User: An arginine in a loop of my target, the 5'-methylthioadenosine/S-adenosylhomocysteine nucleosidase from Sphingomicrobium, faces a cluster of acidic side chains on a 65-residue minibinder.

The target is: MPKIGIVTGLLEEADAFRPGVGRIRREMPFYFREDEDFMLACAGIGKVNGSMAASTLVSRGCDLLVSMGSAGRIGKGEDQAYWLGGAYQHDYGACRREEFVAFRAGSLPFGEPDRQPFLPIDNPGLDLPTATIITGDCFIEDEGRAGAMSLDFDAELVDMETGAVAQVAAMHNIGWAGVRAVSDGANEDGANEFKTQLLNAARMAASQVDKMVQLLQRV

The starting binder is: GLTEEEKEKIEFLHDQLQEAAVNGNKEKARKVMKEIREYVKDMDEEDREDSEFLIDLFAERYDIN

Structure prediction before any mutation:
């Protein structure tokens, strides 16, 4: 029976998953919660914190990593939850004279661009649209940049952790999955939208991840 | 461990606590915290402590007294 490791960047996202259920531990810098069919870790937002949480879950016996939480919408689509079909890190690459050239995170960023996505496991039966997500250590508050990034990566969503979680899974040769729900439009109003919609987005993502855990733990 | 019925009730109460806290409704949050403490008081020590620890985290995080 697989031990599913859930990573969130925010405590609100963590708290929305089976609220209050499981054994809770505070082992700085982590918030941990564990029950028979899951382990959840939150260490804060960003790629460093996300990878630290993900690596810890693997070291504690998780053999599937799940990125759960909110996302900014940079492309087409509705304000809803999405199954993640692939992940890039948009801020990993080479800074060259007049351009930034993205590379697959962890590769040597020399020569010709190589930015293959991290591919997740197949959707186990969630009734969700599929989206490509890009990850970086910045909150996008500019519609023009968001649109350009969407076109460049052919991506619909942006966040700050998923690409790091996916990279950790790849480094350990295990699978990953992700469910992210839209909290903002990655535009000039994005921070206000995020504050207003975070709880709703967290609940949507957590509800779907709960269904996913049940599907993967079939008796 | 918790029964399925206990997990459902815990989920309901903690979901209400999160909504009240996030929306700044401290009075409602205090009422829900009290309800959670009453519900878990006769559970074994570990299960009770899990809920109480989470309540303490919410109180600190959202400045609820």
């Amino acid at each position: 029976m697989p031990k599913i490791g859930i990573v969130t960047g925010l405590l609100e996202e963590a708290d929305a998953f089976r609220p209050g259920v499981g054994r809770i531990r505070r082992e700085m810098p982590f918030y941990f919660r564990e029950d028979e069919d899951f382990m959840l870790a939150c260490a804060g937002i960003g790629k460093v914190n996300g990878s630290m949480a993900a690596s810890t879950l693997v070291s504690r016996g998780c053999d599937l990593l799940v990125s759960m939480g909110s996302a900014g919408r940079i492309g087409k689509g509705e304000d809803q939850a999405y199954w993640l079909g692939g992940a890039y890190q948009h801020d990993y690459g080479a800074c060259r004279r007049e351009e930034f050239v993205a590379f697959r995170a962890g590769s040597l960023p020399f020569g010709e661009p190589d930015r293959q996505p991290f591919l997740p496991i197949d959707n186990p039966g969630l009734d969700l649209p599929t989206a490509t997500i890009i990850t970086g250590d910045c909150f996008i508050e500019d519609e023009g940049r968001a649109g350009a990034m969407s076109l460049d990566f052919d991506a619909e969503l942006v966040d700050m952790e998923t690409g790091a979680v996916a990279q950790v899974a790849a480094m350990h040769n295990i699978g990953w999955a992700g469910v992210r729900a839209v909290s903002d439009g990655a535009n000039e109003d994005g921070a206000n939208e995020f504050k207003t919609q975070l709880l709703n987005a967290a609940r949507m993502a957590a509800s779907q991840v709960d269904k996913m855990v049940q599907l993967l733990q079939r008796v | 461990g918790l029964t399925e019925e206990e997990k459902e009730k815990i989920e309901f109460l903690h979901d209400q606590l999160q909504e009240a806290a996030v929306n700044g409704n401290k009075e409602k949050a205090r009422k829900v915290m009290k309800e959670i403490r009453e519900y878990v008081k006769d559970m074994d020590e570990e299960d009770r402590e899990d809920s109480e620890f989470l309540i303490d985290l919410f109180a600190e995080r959202y400045d609820i007294n």

What does the rest of the site look like?

Reply: That arginine, Arg23, lies in a stretch of target loop that includes Pro19, Gly20, Val21 and Ile24. Helices nearby supply Glu12, Asp15, Leu199 and Arg203. The binder meets this surface with its first and third helices. All structures and binding effects here are model predictions, not experimental findings. Each mutant is compared with the incumbent, the best design so far.

User: After L54I, how well does this binder bind?

Reply: Much less well than before, by prediction. Binder Leu54, in the third helix, packs against target Ile24, whereas isoleucine only grazes Ile24 and Tyr31. Binder Glu19 and Val22 also lose their packing on target Arg203 and Leu199. Branching near the backbone may fit this spot poorly.

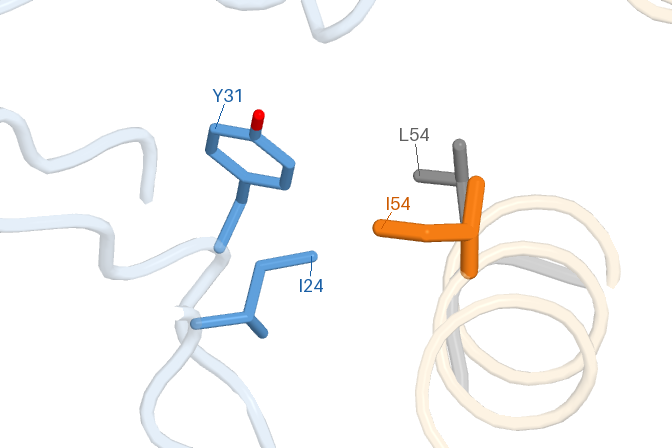
L54I near target Ile24 and Tyr31, with the old side chain gray, the new one orange and target residues blue. Here and below, any dashes link polar atoms that lie close in one sampled model; the discussion ignores those that don't recur across predictions.

User: If the incumbent acquires E11Q, which direction would binding move?

Reply: Sharply downward, the predictions say. Binder Glu11, in the first helix, rests on target Arg18, Pro19 and Val21. Glutamine instead hydrogen-bonds to target Asp15, and the pose shifts. Binder Gln18 and Val22 gain contacts, but Lys7 and Ile10 leave the target loop. The neutral amide may favor a partner that draws the helix out of place.

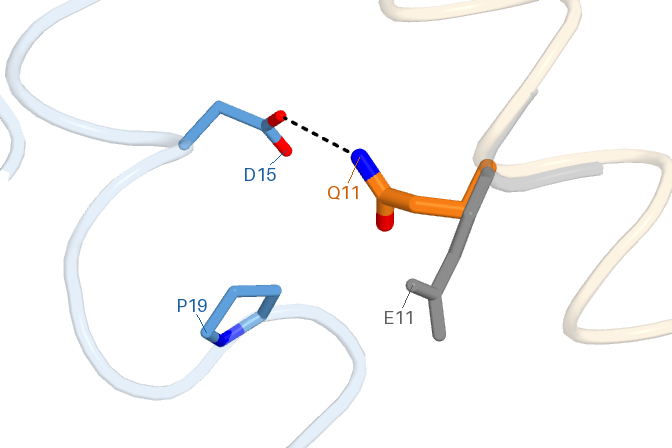
E11Q with target Asp15 and Pro19, the old binder overlaid on the new pose.

User: Following E19D, how does the binder compare with the incumbent?

Reply: It is predicted to bind far worse. Binder Glu19, in the first helix, lies against target Leu199 and Arg203 and forms a salt bridge with the arginine. With aspartate, no reliable pose emerges. The charge is unchanged, so the longer reach probably matters.

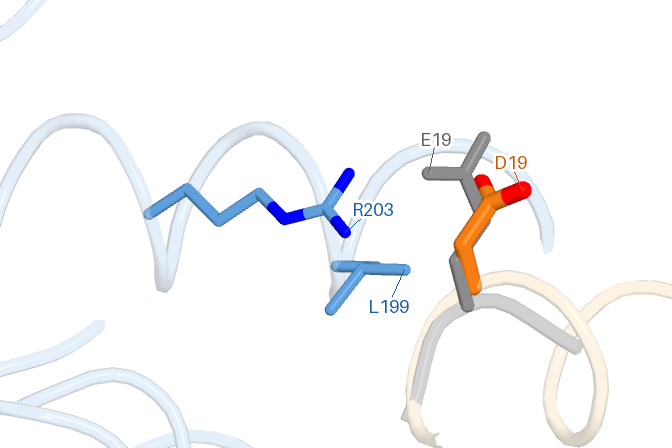
E19D placed on the earlier pose, beside target Leu199 and Arg203.

User: Rate R61F: helps, hurts, or neutral?

Reply: It is expected to hurt badly. Binder Arg61, in the third helix, packs on target Leu11 and pairs with target Asp15. The mutant has no dependable placement. Phenylalanine offers a hydrophobic surface but presumably cannot make up for the missing positive charge.

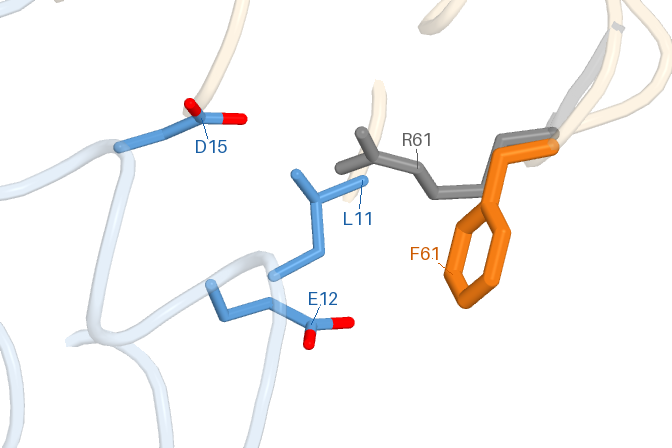
R61F near target Leu11, Glu12 and Asp15.

User: Tighter or looser binding after I10K?

Reply: Looser, as modelled. Binder Ile10, in the first helix, covers target Gly20. Lysine finds no lasting contact, and the binder takes a different pose. A compact nonpolar group likely sits better against glycine than a flexible, charged one.

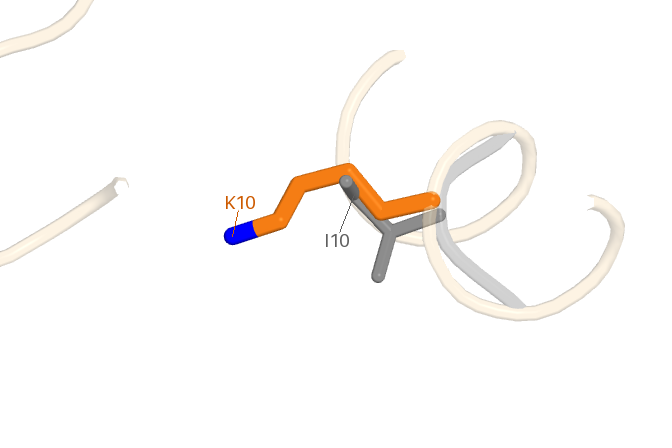
I10K, with the old binder overlaid on the new pose and no target residue near enough to draw.

User: How well does the binder do after K7I?

Reply: Its predicted binding is much weaker. Binder Lys7, early in the first helix, leans on target Val21 and makes a salt bridge to Asp35 on a target strand. The isoleucine mutant cannot be placed with confidence. It might still suit the valine, but it has no charge to offer the aspartate.

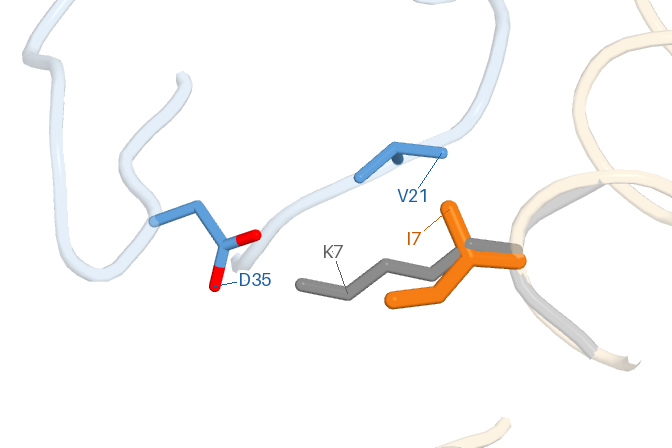
K7I placed on the earlier pose, beside target Val21 and Asp35.

User: Suppose the incumbent acquires D15E. Which way does binding go?

Reply: Steeply downward, in the model. Binder Asp15, in the first helix, holds target Arg203 through a salt bridge and a backbone hydrogen bond. Glutamate keeps only the hydrogen bond. Binder Gln18 trades its bond to the target Glu12 backbone for bonds to target Asp15 and Arg203, and binder Arg61 loses its salt bridge. The extra length seems to misplace the charge and disturb its neighbors.

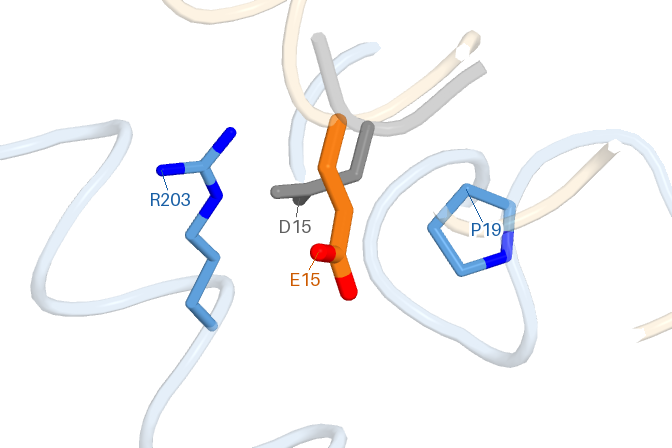
D15E near target Pro19 and Arg203.

User: How does the H14K mutant compare with the incumbent?

Reply: Its computed binding is far worse. Binder His14, in the first helix, lies on target Pro19 and Gly20. Lysine leaves the binder without a credible pose, perhaps because a charged chain covers that patch less well than a flat ring.

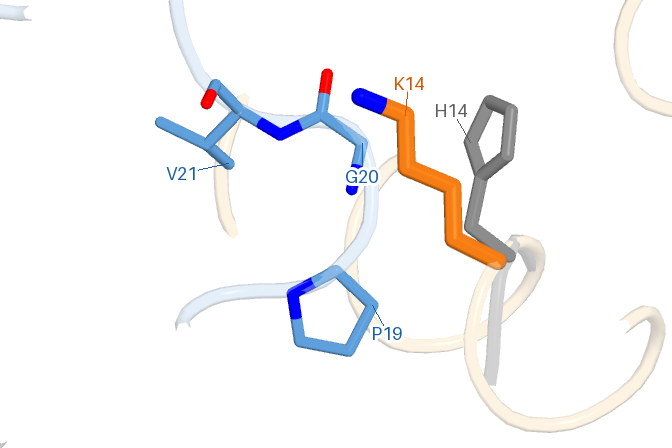
H14K placed on the earlier pose, beside target Pro19, Gly20 and Val21.

User: Does F58W help, hurt, or make no difference?

Reply: It hurts a great deal, by prediction. Binder Phe58, in the third helix, packs against target Asp15. With tryptophan, the arrangement of the complex becomes uncertain. Both are aromatic, so the larger ring system may simply lack room.

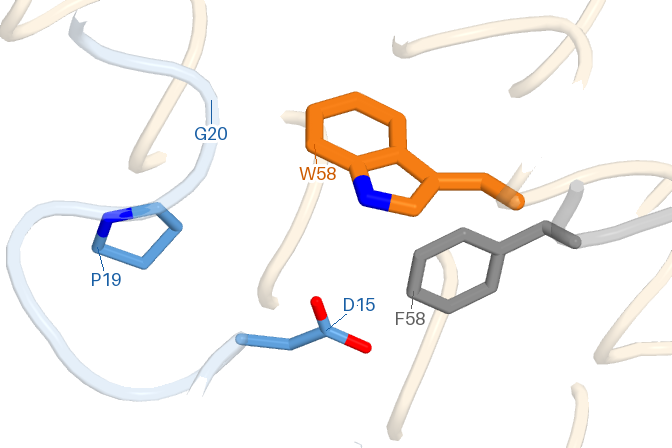
F58W placed on the earlier pose, beside target Asp15, Pro19 and Gly20.

User: Is binding tighter or looser with D15N?

Reply: Much looser is the prediction. Asparagine is about the size of binder Asp15 but cannot form its salt bridge with target Arg203, and no trustworthy pose results. Taken with D15E, this suggests that the position needs both the negative charge and the short side chain.

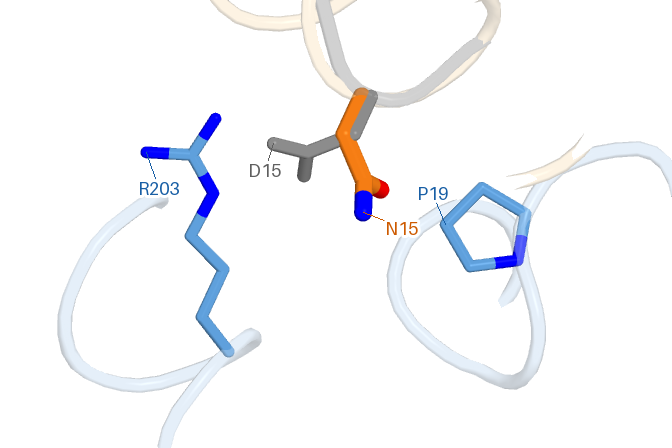
D15N placed on the earlier pose, beside target Pro19 and Arg203.

User: After Y62N, how well does it bind?

Reply: Far less well than before, according to the model. Binder Tyr62, in the third helix, hydrogen-bonds to target Glu12. The mutant has no convincing docked position. Asparagine can donate hydrogen bonds too, but it may be too short, or the ring may help support the binder's own fold.

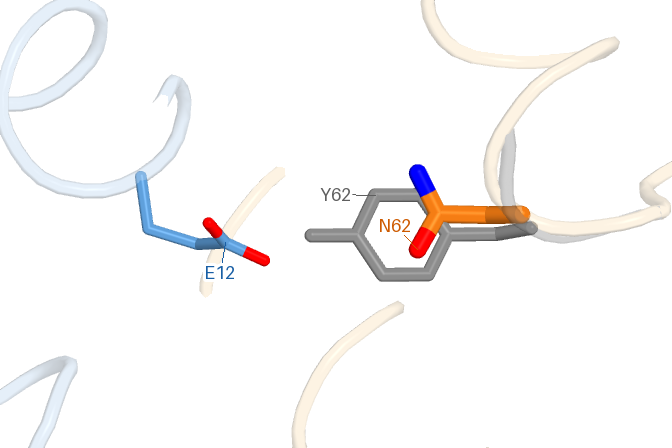
Y62N placed on the earlier pose, beside target Glu12.

User: Where would binding move if the incumbent took on E46Q?

Reply: A long way down, the predictions indicate. Binder Glu46, in the third helix, packs on target Arg23 and forms a salt bridge with it. Glutamine merely brushes Arg23 and Arg26, while binder Glu19 and Val22 lose packing across the site. The charge appears to matter even with binder Asp47 and Asp50 nearby.

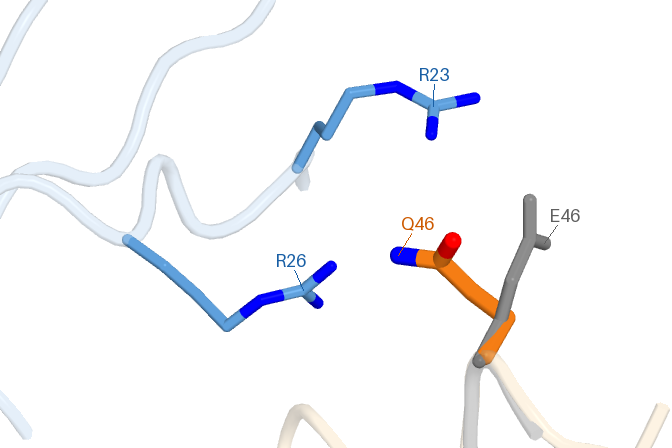
E46Q with target Arg23 and Arg26, the old binder overlaid on the new pose.

User: Following H14M, where does the binder stand against the incumbent?

Reply: It is expected to bind much worse. Methionine replaces the binder histidine lying over target Pro19 and Gly20, and no pose is well supported. Since this side chain is uncharged, lysine's charge is probably not the whole story. Both substitutions give up a ring.

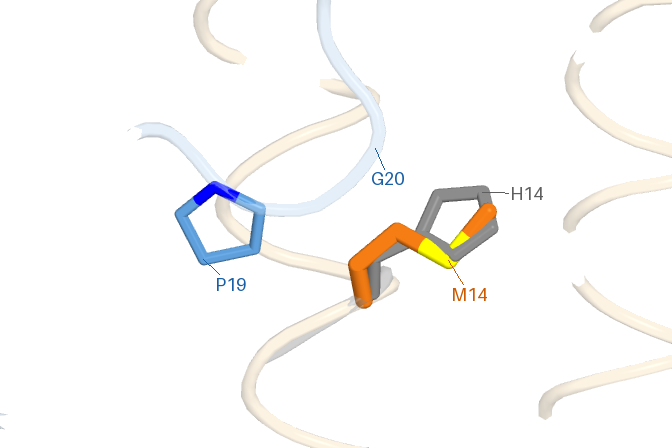
H14M placed on the earlier pose, beside target Pro19 and Gly20.

User: How would you rate L54Q?

Reply: It is predicted to help, and this mutant becomes the incumbent. Where binder Leu54 only packs on target Ile24, glutamine keeps that contact, adds packing on Gly20, and hydrogen-bonds to the backbone of Gly20 and Gly22. Glycines leave their backbone accessible, and an amide can use it as neither leucine nor isoleucine can. That plausibly outweighs the loss of the salt bridge between binder Asp47 and target Arg23.

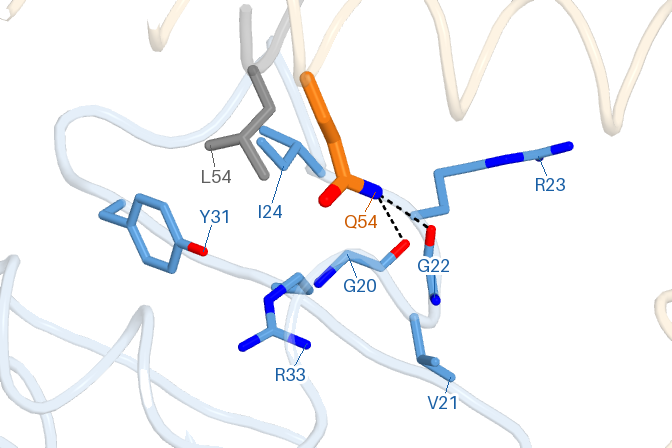
L54Q beside the target stretch from Gly20 to Ile24, with Tyr31 and Arg33.

User: Tighter or looser after adding R61Y?

Reply: Much looser, as computed, so the incumbent keeps Arg61. Tyrosine still packs on target Leu11 and gains packing and a hydrogen bond with Glu12, but the salt bridge to target Asp15 is gone. Binder Leu57 gains contact with target Tyr31, and binder Glu11 moves away from the like-charged target Asp210, yet Gln54 loses its bonds to the loop backbone. As with phenylalanine, a ring seems a poor exchange for the positive charge.

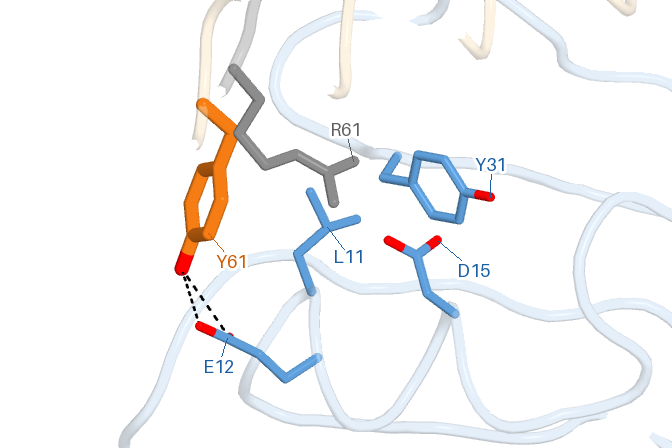
R61Y near target Leu11, Glu12, Asp15 and Tyr31.

User: After H14F, how well does the incumbent bind?

Reply: Better than before, by prediction, so the substitution is carried forward alongside L54Q. Binder Phe14 lies on target Pro19 and Gly20 just as histidine does. Binder Glu46 stops packing on target Arg23 but keeps its salt bridge. The contacts alone do not explain the gain. A less polar ring may cover the proline and glycine better, which would fit the poor results for lysine and methionine.

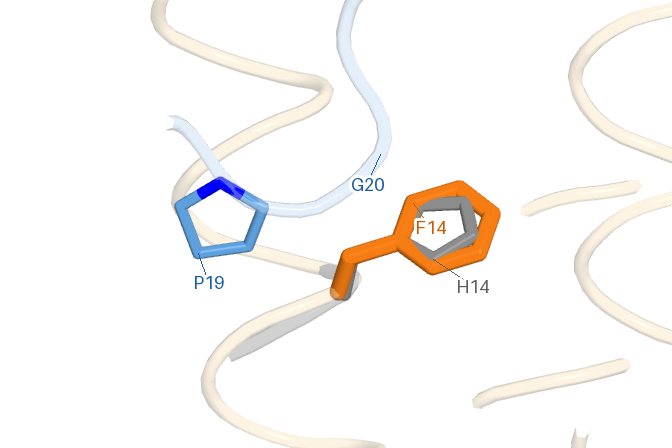
H14F beside target Pro19 and Gly20.

User: Which design is best overall?

Reply: The one carrying L54Q and H14F. It is predicted to bind far better than the starting binder, with a confidently modelled interface.

Its sequence is: GLTEEEKEKIEFLFDQLQEAAVNGNKEKARKVMKEIREYVKDMDEEDREDSEFQIDLFAERYDIN

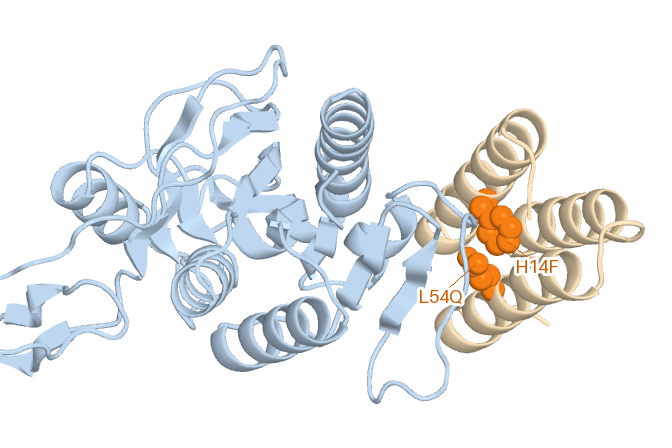
The final complex, with the target pale blue, the binder pale orange and the side chains that differ from the start as orange spheres.

User: What does this target want from a binder?

Reply: The predictions favor close coverage of the target loop from Pro19 to Ile24. That means a nonpolar ring at binder position 14, a compact hydrophobe such as Ile10, and a glutamine at 54 that reaches the glycine backbone.

Around that loop, they favor matching charges at the right distance: binder Asp15 and Glu19 for target Arg203, Glu46 for target Arg23, Lys7 for target Asp35, and Arg61 for target Asp15. Binder Asp50 also pairs with Arg23, though it is untested. Binder Glu11, Phe58 and Tyr62 each do better than the one alternative tried, although Glu11 sits near target Asp210 and Tyr62 is no longer among the final contacts.

The predictions argue against neutralizing those charges, changing the length of the acids at 15 and 19, or enlarging the ring at 58. They also disfavor lysine at 10, a flexible chain at 14 and isoleucine at 54. On this surface, even a conservative substitution can carry a large predicted cost.